# Mutating a nanobody at the surface of a fish thioredoxin

Target, thioredoxin 1-like from Antennarius striatus: MSSSGEVIVIHSEEEFKTKVLQSSSLVIVDFYAEWCGPCRQFSPVLRKAGKMFKDDVVIVKVDIDEVSTLADTYSVRSIPTVIVFQDGQIVERKEGAMPEQALTAFIQTRIGKK

Starting nanobody (VHH): EVQLVESGGGLVQPGGSLRLSCTTSTSLSSLAYVGWYRQAPGKQRELVASIRGDGIINYADSMKGRFTISRDNARNTVFLEMNNLTTEDTAVYYCNARLLSGGVMLVSYWGQGTQVTVSS

This is the structural model for those sequences.
């Protein structure tokens, strides 16, 4: 169940390993749950960013209920939480939903530091 | 603090049925999510079924038609009815409850697990 190349939904720890940890791309990972109101409001912002930055970043979503271990592994204590990976290493994290302008600036800063 | 106690596991023959119970120390209406998970030896823990505080139910695709999740708010209990069991259903079954404290902070609780063994 993938959108048109912009946002990847992870369904297993194995997918997380291949799509996030083993990626050479800048990967933006959103941890969310279906019952989380702020998460649902953040989702369209992420989709728009995925289209806007399709050549520069990979955006990944992790349903904390479906992949029950990852929130613990990465110490996710609030949702939504964004964690940014580069070459398998965490380079930034941000708790809470972001409005479109904030997410755009956040991503542009990361692209400039690559 | 929310405590979860699972019960109802045991040994059952193939084709048999079991009903698991997860009793919570708080009102079910204060929880955003209750999920049943299972973990077989050497396998990763997997979602079986869940019920949200608003009543929306989800089943893993492989469980549809055989398993039923339900709840009894008066008893603070979530049930998993498992029918037509096979040896592939042998696992420890865990109850998980989640909520957002203050609208933002993820709080997650797990029970101790209950063993289900399907064997002739």
């Amino acid at each position: 169940m993938s959108s048109s190349g912009e946002v990847i939904v992870i369904h297993s720890e194995e997918e997380f390993k291949t799509k996030v940890l083993q990626s050479s791309s800048l990967v933006i990972v959103d941890f969310y749950a279906e019952w989380c109101g702020p998460c649902r409001q953040f989702s369209p912002v992420l989709r728009k960013a995925g289209k806007m930055f399709k050549d520069d970043v990979v955006i990944v979503k992790v349903d904390i209920d479906e992949v029950s271990t990852l929130a613990d592994t990465y110490s996710v204590r609030s949702i939504p939480t964004v964690i940014v990976f580069q070459d398998g290493q965490i380079v930034e994290r941000k708790e809470g939903a972001m409005p479109e302008q904030a997410l755009t600036a956040f991503i542009q800063t990361r692209i400039g530091k690559k | 603090e929310v405590q979860l106690v699972e019960s109802g596991g045991g040994l059952v023959q193939p084709g048999g049925s079991l009903r698991l119970s997860c009793t919570t120390s708080t009102s079910l209406s204060s929880l955003a999510y209750v999920g049943w998970y299972r973990q077989a030896p050497g396998k990763q823990r997997e979602l079986v079924a869940s019920i949200r505080g608003d009543g929306i139910i989800n089943y893993a695709d492989s469980m549809k038609g055989r398993f039923t999740i339900s709840r009894d708010n008066a008893r603070n209990t979530v049930f998993l009815e498992m029918n037509n069991l096979t040896t592939e259903d042998t696992a420890v079954y865990y109850c998980n409850a989640r909520l957002l404290s203050g609208g933002v902070m993820l709080v997650s609780y797990w029970g101790q697990g209950t063993q289900v063994t399907v064997s002739s």

The site lay beside the target's WCGPC redox motif, with residues numbered sequentially along each chain rather than by an antibody scheme. The nanobody's CDR loops gathered around target W35, while CDR3 also reached target I64 and D65 and paired its backbone with target R77 and I79. Framework residues met target D65, S68 and E13.

All structures and outcomes here are predictions from a structural model, unverified by experiment. Each mutant was built from, and compared with, the best design so far, called the incumbent.

## A32G

Binder A32, in CDR1, rested against target W35. Replacing it with glycine was computed to be strongly unfavorable, and the model could not place the mutant reliably. Glycine removes a methyl group and loosens the backbone, either of which might have disturbed the fit around the tryptophan.

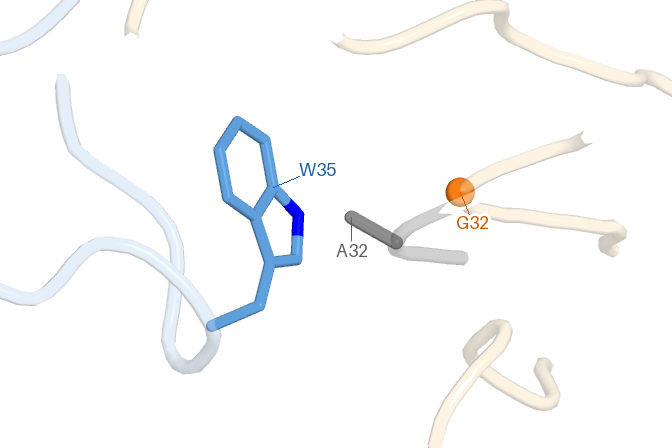
A32G beside target W35, with the old side chain in gray, the new in orange and target residues in blue. Each close-up shows one of several predicted models, with close polar atoms joined by dashes; the text follows the consensus of the predictions, so the two can differ.

## R98P, M105W and L106W

All these mutations fell in CDR3. R98 lay against target W35 and I64, hydrogen-bonded to the I64 backbone and formed a salt bridge with target D65. M105 grazed target R77 and S78, while L106 contacted target W35, I64 and I79 and paired with the R77 backbone.

Predicted affinity fell sharply, and no dependable pose emerged. The lost charge, the constraint of proline and the bulk of the tryptophans were all plausible, inseparable causes.

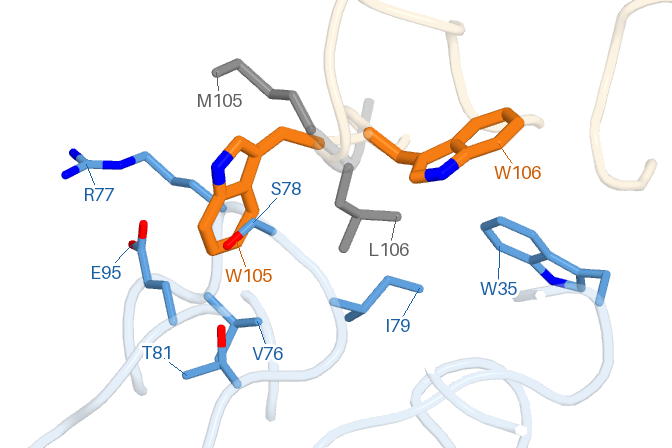
L106W and M105W laid onto the earlier pose, near target W35, R77, S78 and I79.

## R98L, L99G and L106Y

This mutant again changed binder R98, the partner of target D65, and binder L106, which touched target W35, I64 and I79. It also replaced L99, which only brushed target W35. By the model, it was far less likely to bind and had no well-defined position. Leucine cannot form a salt bridge, and glycine may have slackened CDR3, but no single mutation could be blamed.

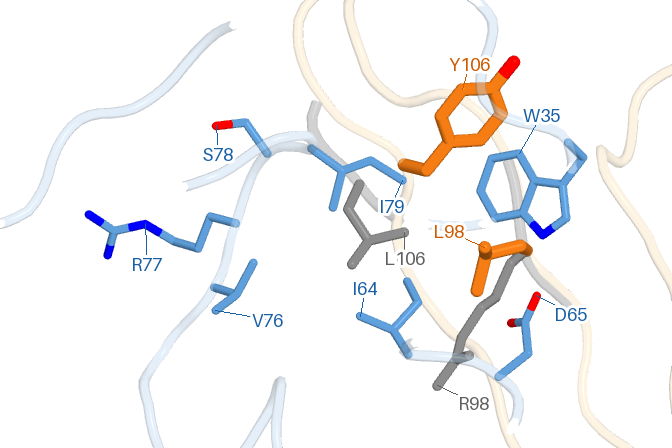
L106Y and R98L laid onto the earlier pose, near target W35, I64, D65 and I79.

## L100G, G103R and L106T

Binder L100 covered target W35, C36 and I79, G103 lightly touched target P38, and L106 adjoined target W35, I64 and I79. Changing them together gave a much lower predicted affinity and an uncertain pose. Losing both leucines probably stripped nonpolar cover from the site, although the new arginine may also have interfered.

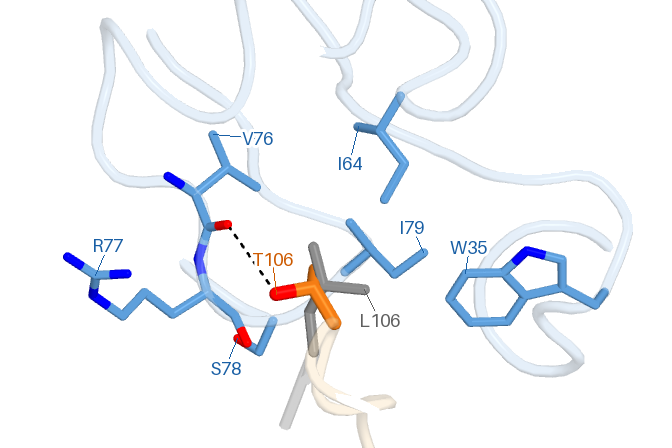
L106T among target W35, I64, R77 and I79.

## L106G

Here binder L106 alone lost its side chain, which had reached target W35, I64 and I79. The mutation was computed to be highly unfavorable, with no trustworthy complex. Glycine could in principle still pair with the target R77 backbone, so the result suggested that the pairing needed support from a side chain filling the adjacent nonpolar patch.

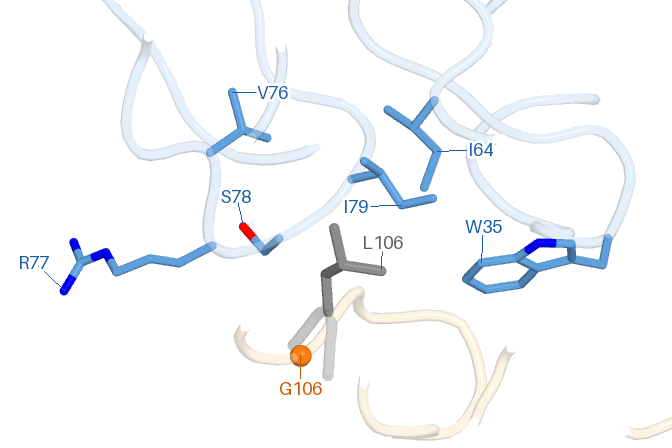
L106G with target W35, I64, R77 and I79.

## Y33L

The ring of binder Y33, in CDR1, lay against target W35 and D65. With leucine there, predicted affinity decreased steeply and the nanobody found no settled position. Hydrophobicity alone apparently could not reproduce the shape and polar tip of tyrosine. The starting design remained the incumbent.

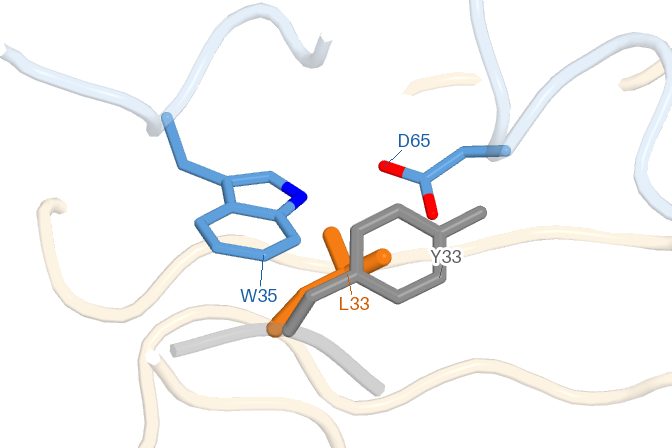
Y33L next to target W35 and D65.

## A32V, V104I and L106Y

Binder A32 touched target W35, V104 paired with the backbone of target I79, and L106 sat against target W35, I64 and I79. Enlarging all of them increased predicted affinity, and the mutant became the incumbent.

V32 stayed against target W35, and I104 added contact with target S78 and E95. Y106 kept the leucine's contacts, spread onto target R77 and S78, and hydrogen-bonded to the target V76 backbone. Framework R45 gained a hydrogen bond to target S68 and a salt bridge with target D72, while binder R52, L100 and W110 lost contact with target W35, I79 and S68, respectively.

Fuller coverage of the target's 76–79 segment may have helped, though the credit belonged to the set. Tyrosine's acceptance here suggested that the earlier L106Y mutant had suffered from its accompanying mutations.

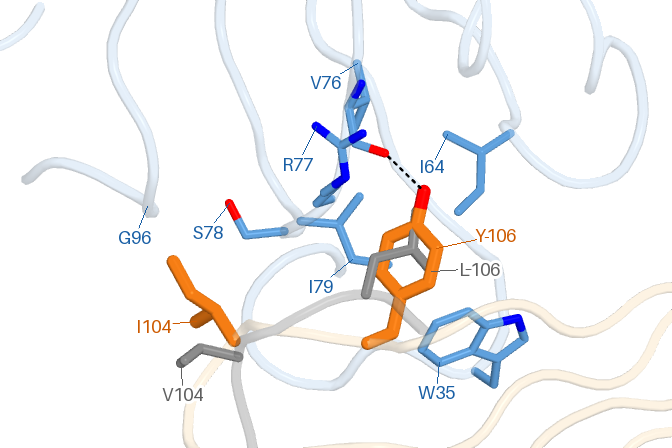
L106Y and V104I along target V76, R77, S78 and I79, with W35 and I64 nearby.

## Y33W

Binder Y33 still touched target W35 and D65 when it was exchanged for tryptophan. The mutant was less likely to bind, by the model. W33 kept both contacts and added a hydrogen bond to target D65, and binder R52 returned to target W35, but binder R98 lost its packing against target I64. The larger ring may have disturbed its neighbors more than the new bond could repay.

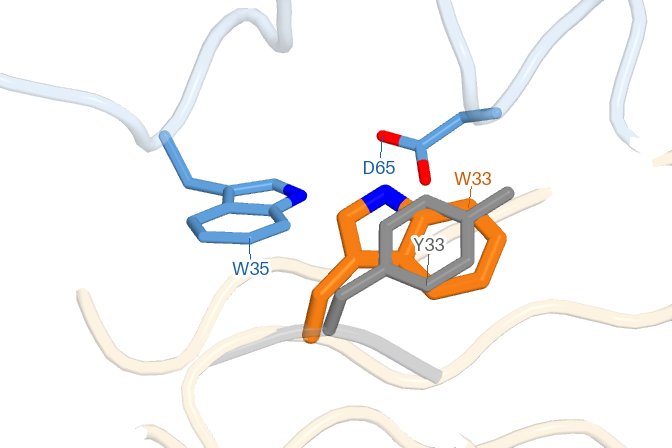
Y33W beside target W35 and D65.

## Y33I, R98Q and I104V

Binder Y33 and R98 both engaged target W35 and D65, with R98 also reaching target I64. Binder I104 touched target S78 and E95 and paired with the I79 backbone. Their joint replacement was computed to be very unfavorable and left the pose unresolved. Valine had already served at 104 in the starting design, so the lost ring and charge were the likelier causes.

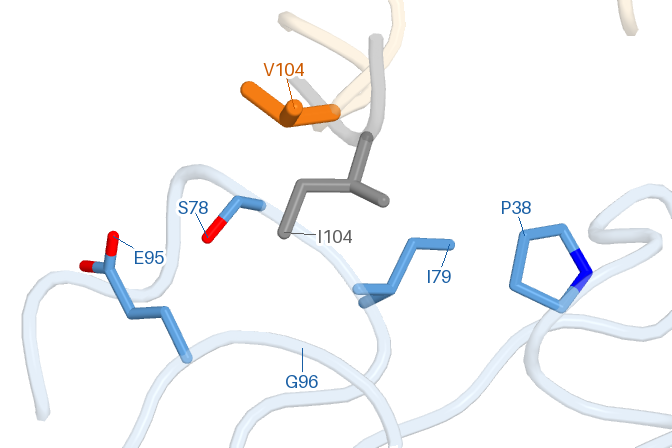
I104V laid onto the earlier pose, near target S78, I79 and E95.

## I104Y

Tyrosine replaced binder I104, whose side chain met target S78 and E95. Predicted affinity was essentially unchanged, and the incumbent stayed. Y104 preserved the backbone bond to target I79 but lay against target P38, I79, P80 and G96, while binder M105 settled onto target R77 and S78. One set of contacts seemed to have been traded for another of similar worth.

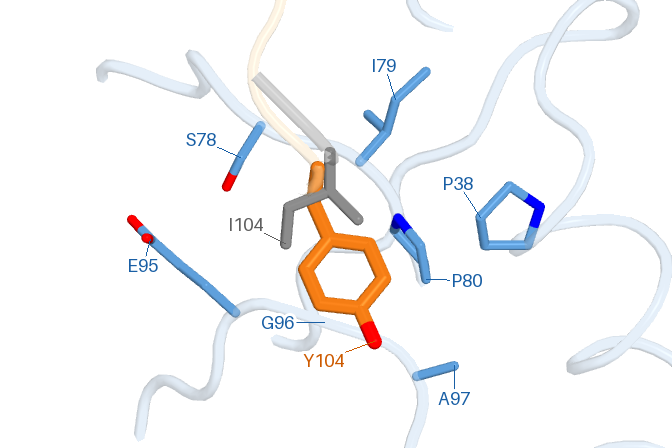
I104Y among target P38, I79, P80 and G96.

## R98T

This mutation isolated binder R98, with its salt bridge to target D65 and its contacts with target W35 and I64. Predicted affinity was far lower, and the model offered no convincing pose. Short, neutral threonine presumably supplied neither the reach nor the charge, a reading consistent with the earlier mutants carrying proline, leucine or glutamine here.

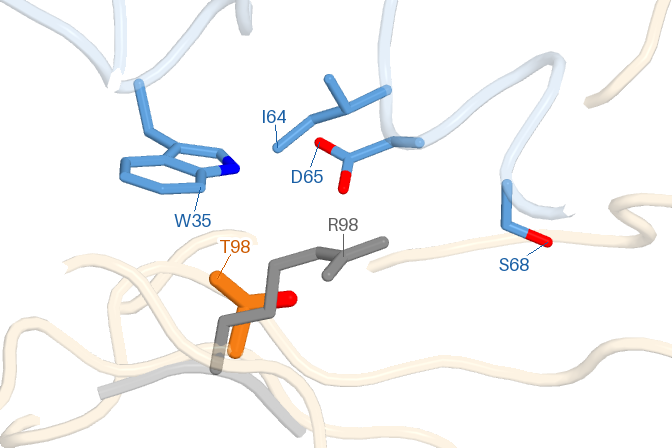
R98T laid onto the earlier pose, near target W35, I64 and D65.

## Y33S, R52Q and Y106F

Binder Y33 contacted target W35 and D65. R52, in CDR2, hydrogen-bonded to the target E34 backbone but sat near the like charge of target R40. Y106 lay across target W35, I64 and R77–I79 and hydrogen-bonded to the V76 backbone. The combination was computed to be unfavorable.

S33 scarcely reached its partners, and binder L100 left target W35. Q52 rested against target E34 and W35, while F106 retained the ring's contacts without the hydrogen bond to V76. Any relief of charge repulsion was apparently outweighed by these losses.

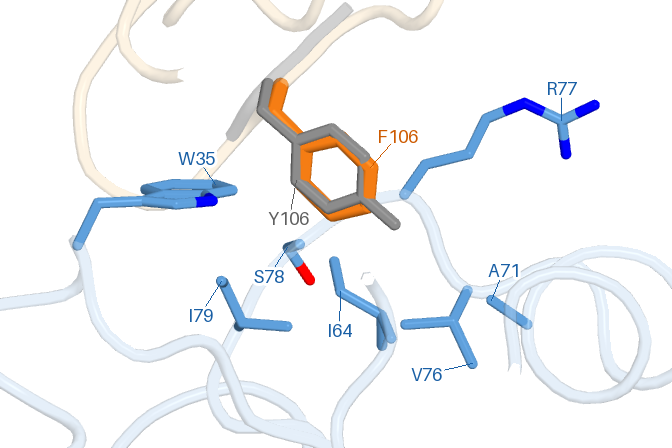
Y106F among target W35, I64, V76, R77 and I79.

## Y106L

Binder Y106, spanning target W35, I64 and the 76–79 segment, was returned to leucine, now alongside V32 and I104. Predicted affinity increased, and this mutant took over as incumbent.

The pose shifted, and CDR3 slid along the target by two residues. L106 now touched target C36, P38 and I79 and took over the backbone bond to I79. Binder S108 paired with target R77, and binder I104 with target A97. In the framework, Y37 switched its hydrogen bond from the backbone of target D65 to the side chain, and Q44 bonded to the backbones of target E66 and S68. Binder V32 lost its packing against target W35, and Y33 left target D65.

The gain probably came from the whole rearrangement, since the same leucine had occupied a different place in the starting design.

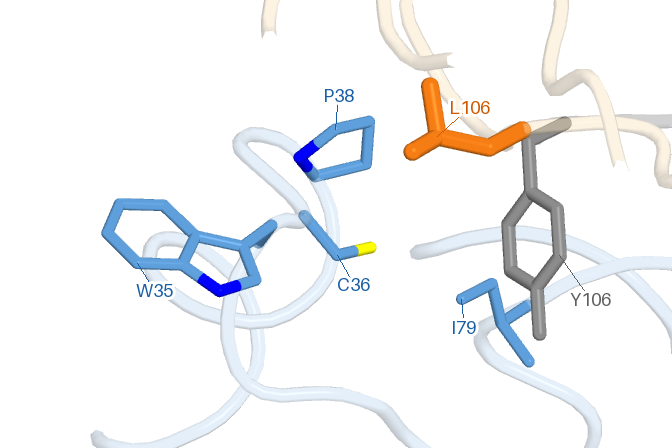
Y106L with the old binder laid onto the new pose, near target W35, C36, P38 and I79.

## L106A

Binder L106, now against target C36, P38 and I79, was trimmed to alanine. By the model, binding became much less likely, and no pose could be trusted. A methyl group was presumably too small to cover this nonpolar surface, echoing the glycine result in the original pose.

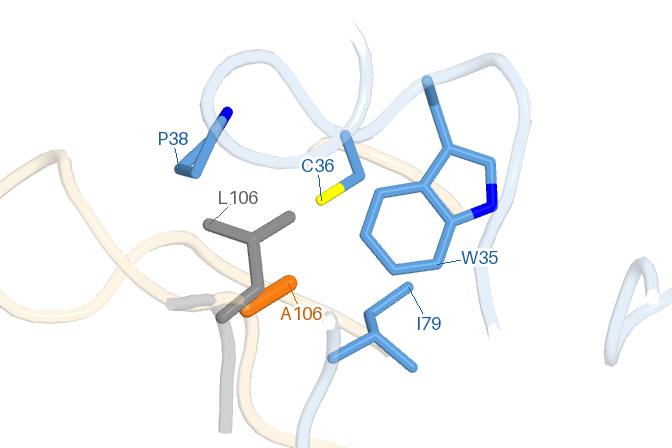
L106A beside target C36, P38 and I79.

## S108M

Binder S108, in CDR3, engaged the target only through a backbone bond to R77. Methionine gave a higher predicted affinity and was carried forward. M108 kept that bond and extended across target I64, V76, R77, S78 and I79, while framework Q44 added a hydrogen bond to the target S68 side chain. The flexible, nonpolar methionine appeared to refill much of the patch that residue 106 had vacated.

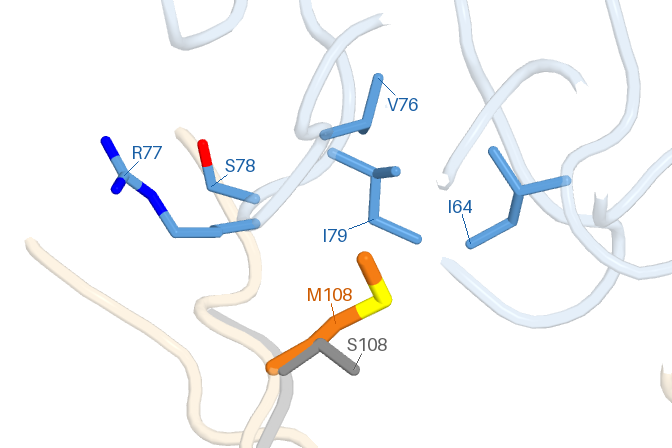
S108M against target I64, V76, R77, S78 and I79.

## M108E

Glutamate replaced binder M108, which covered target I64 and V76–I79. Predicted affinity decreased, so methionine was retained. E108 kept the backbone bond and touched target R77, but made no salt bridge and lost the other contacts. Despite the nearby arginine, this patch seemed to prefer nonpolar cover to an opposite charge.

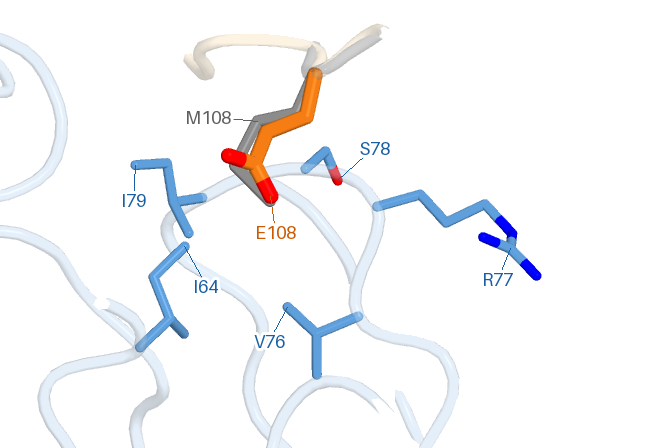
M108E near target I64, V76, R77 and I79.

## Y33N, I104M and L106M

Binder Y33 leaned on target W35, I104 touched target G96 and paired with A97, and L106 covered target C36, P38 and I79. This mutant was less likely to bind than the incumbent, by the model.

N33 made no lasting contact. Both methionines kept their backbone bonds, but M104 lay against target A97 instead of G96, and M106 packed only against target C36. Framework Y37 lost its packing against target D65, and Q44 lost its bond to the target S68 side chain while gaining contact with V67. Thinner cover of W35, P38 and I79 was a plausible cause, though the mutations were not separated.

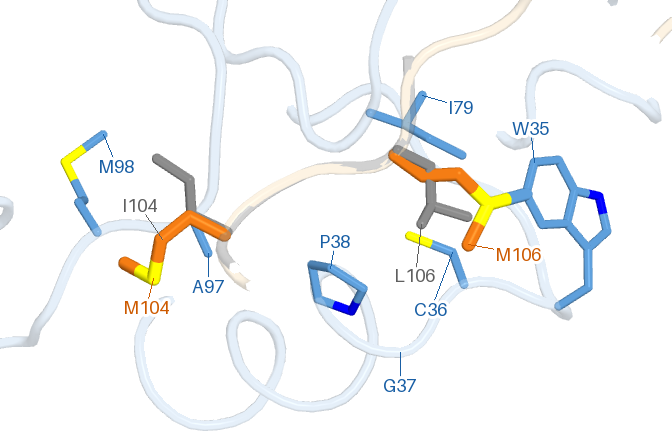
L106M and I104M near target C36, P38, I79 and A97.

## The resulting design

The best design carried A32V, V104I and S108M, with position 106 back at leucine. Its interface was modelled with confidence, and its predicted affinity was far higher than that of the start.

Final nanobody: EVQLVESGGGLVQPGGSLRLSCTTSTSLSSLVYVGWYRQAPGKQRELVASIRGDGIINYADSMKGRFTISRDNARNTVFLEMNNLTTEDTAVYYCNARLLSGGIMLVMYWGQGTQVTVSS

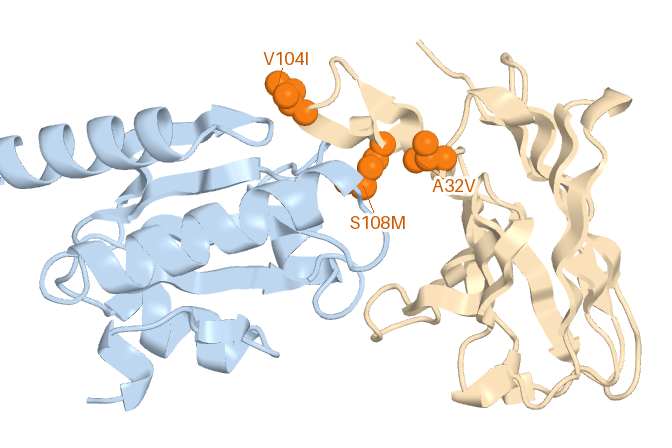
The final complex, with the target in pale blue, the binder in pale orange and side chains differing from the start as orange spheres.

## What the target wanted from a binder

The predictions favored a CDR3 whose residues 104, 106 and 108 paired with the backbones of target A97, I79 and R77, supported by nonpolar side chains. Leucine at 106 suited target C36, P38 and I79, and methionine at 108 suited the patch around target I64 and V76. Position 104 appeared more tolerant, accepting isoleucine or tyrosine before the pose shifted.

They also favored tyrosine at binder 33 against target W35 and arginine at binder 98 opposite target D65. Framework Y37, Q44 and R45 supplied polar contacts from target D65 to D72, although they were never mutated.

The choices to avoid, by the model, were glycine at 32, glycine or alanine at 106, glutamate at 108, and replacement of Y33 or R98. Because CDR3 could slide, the preferred side chain at each position depended on which part of the target it faced.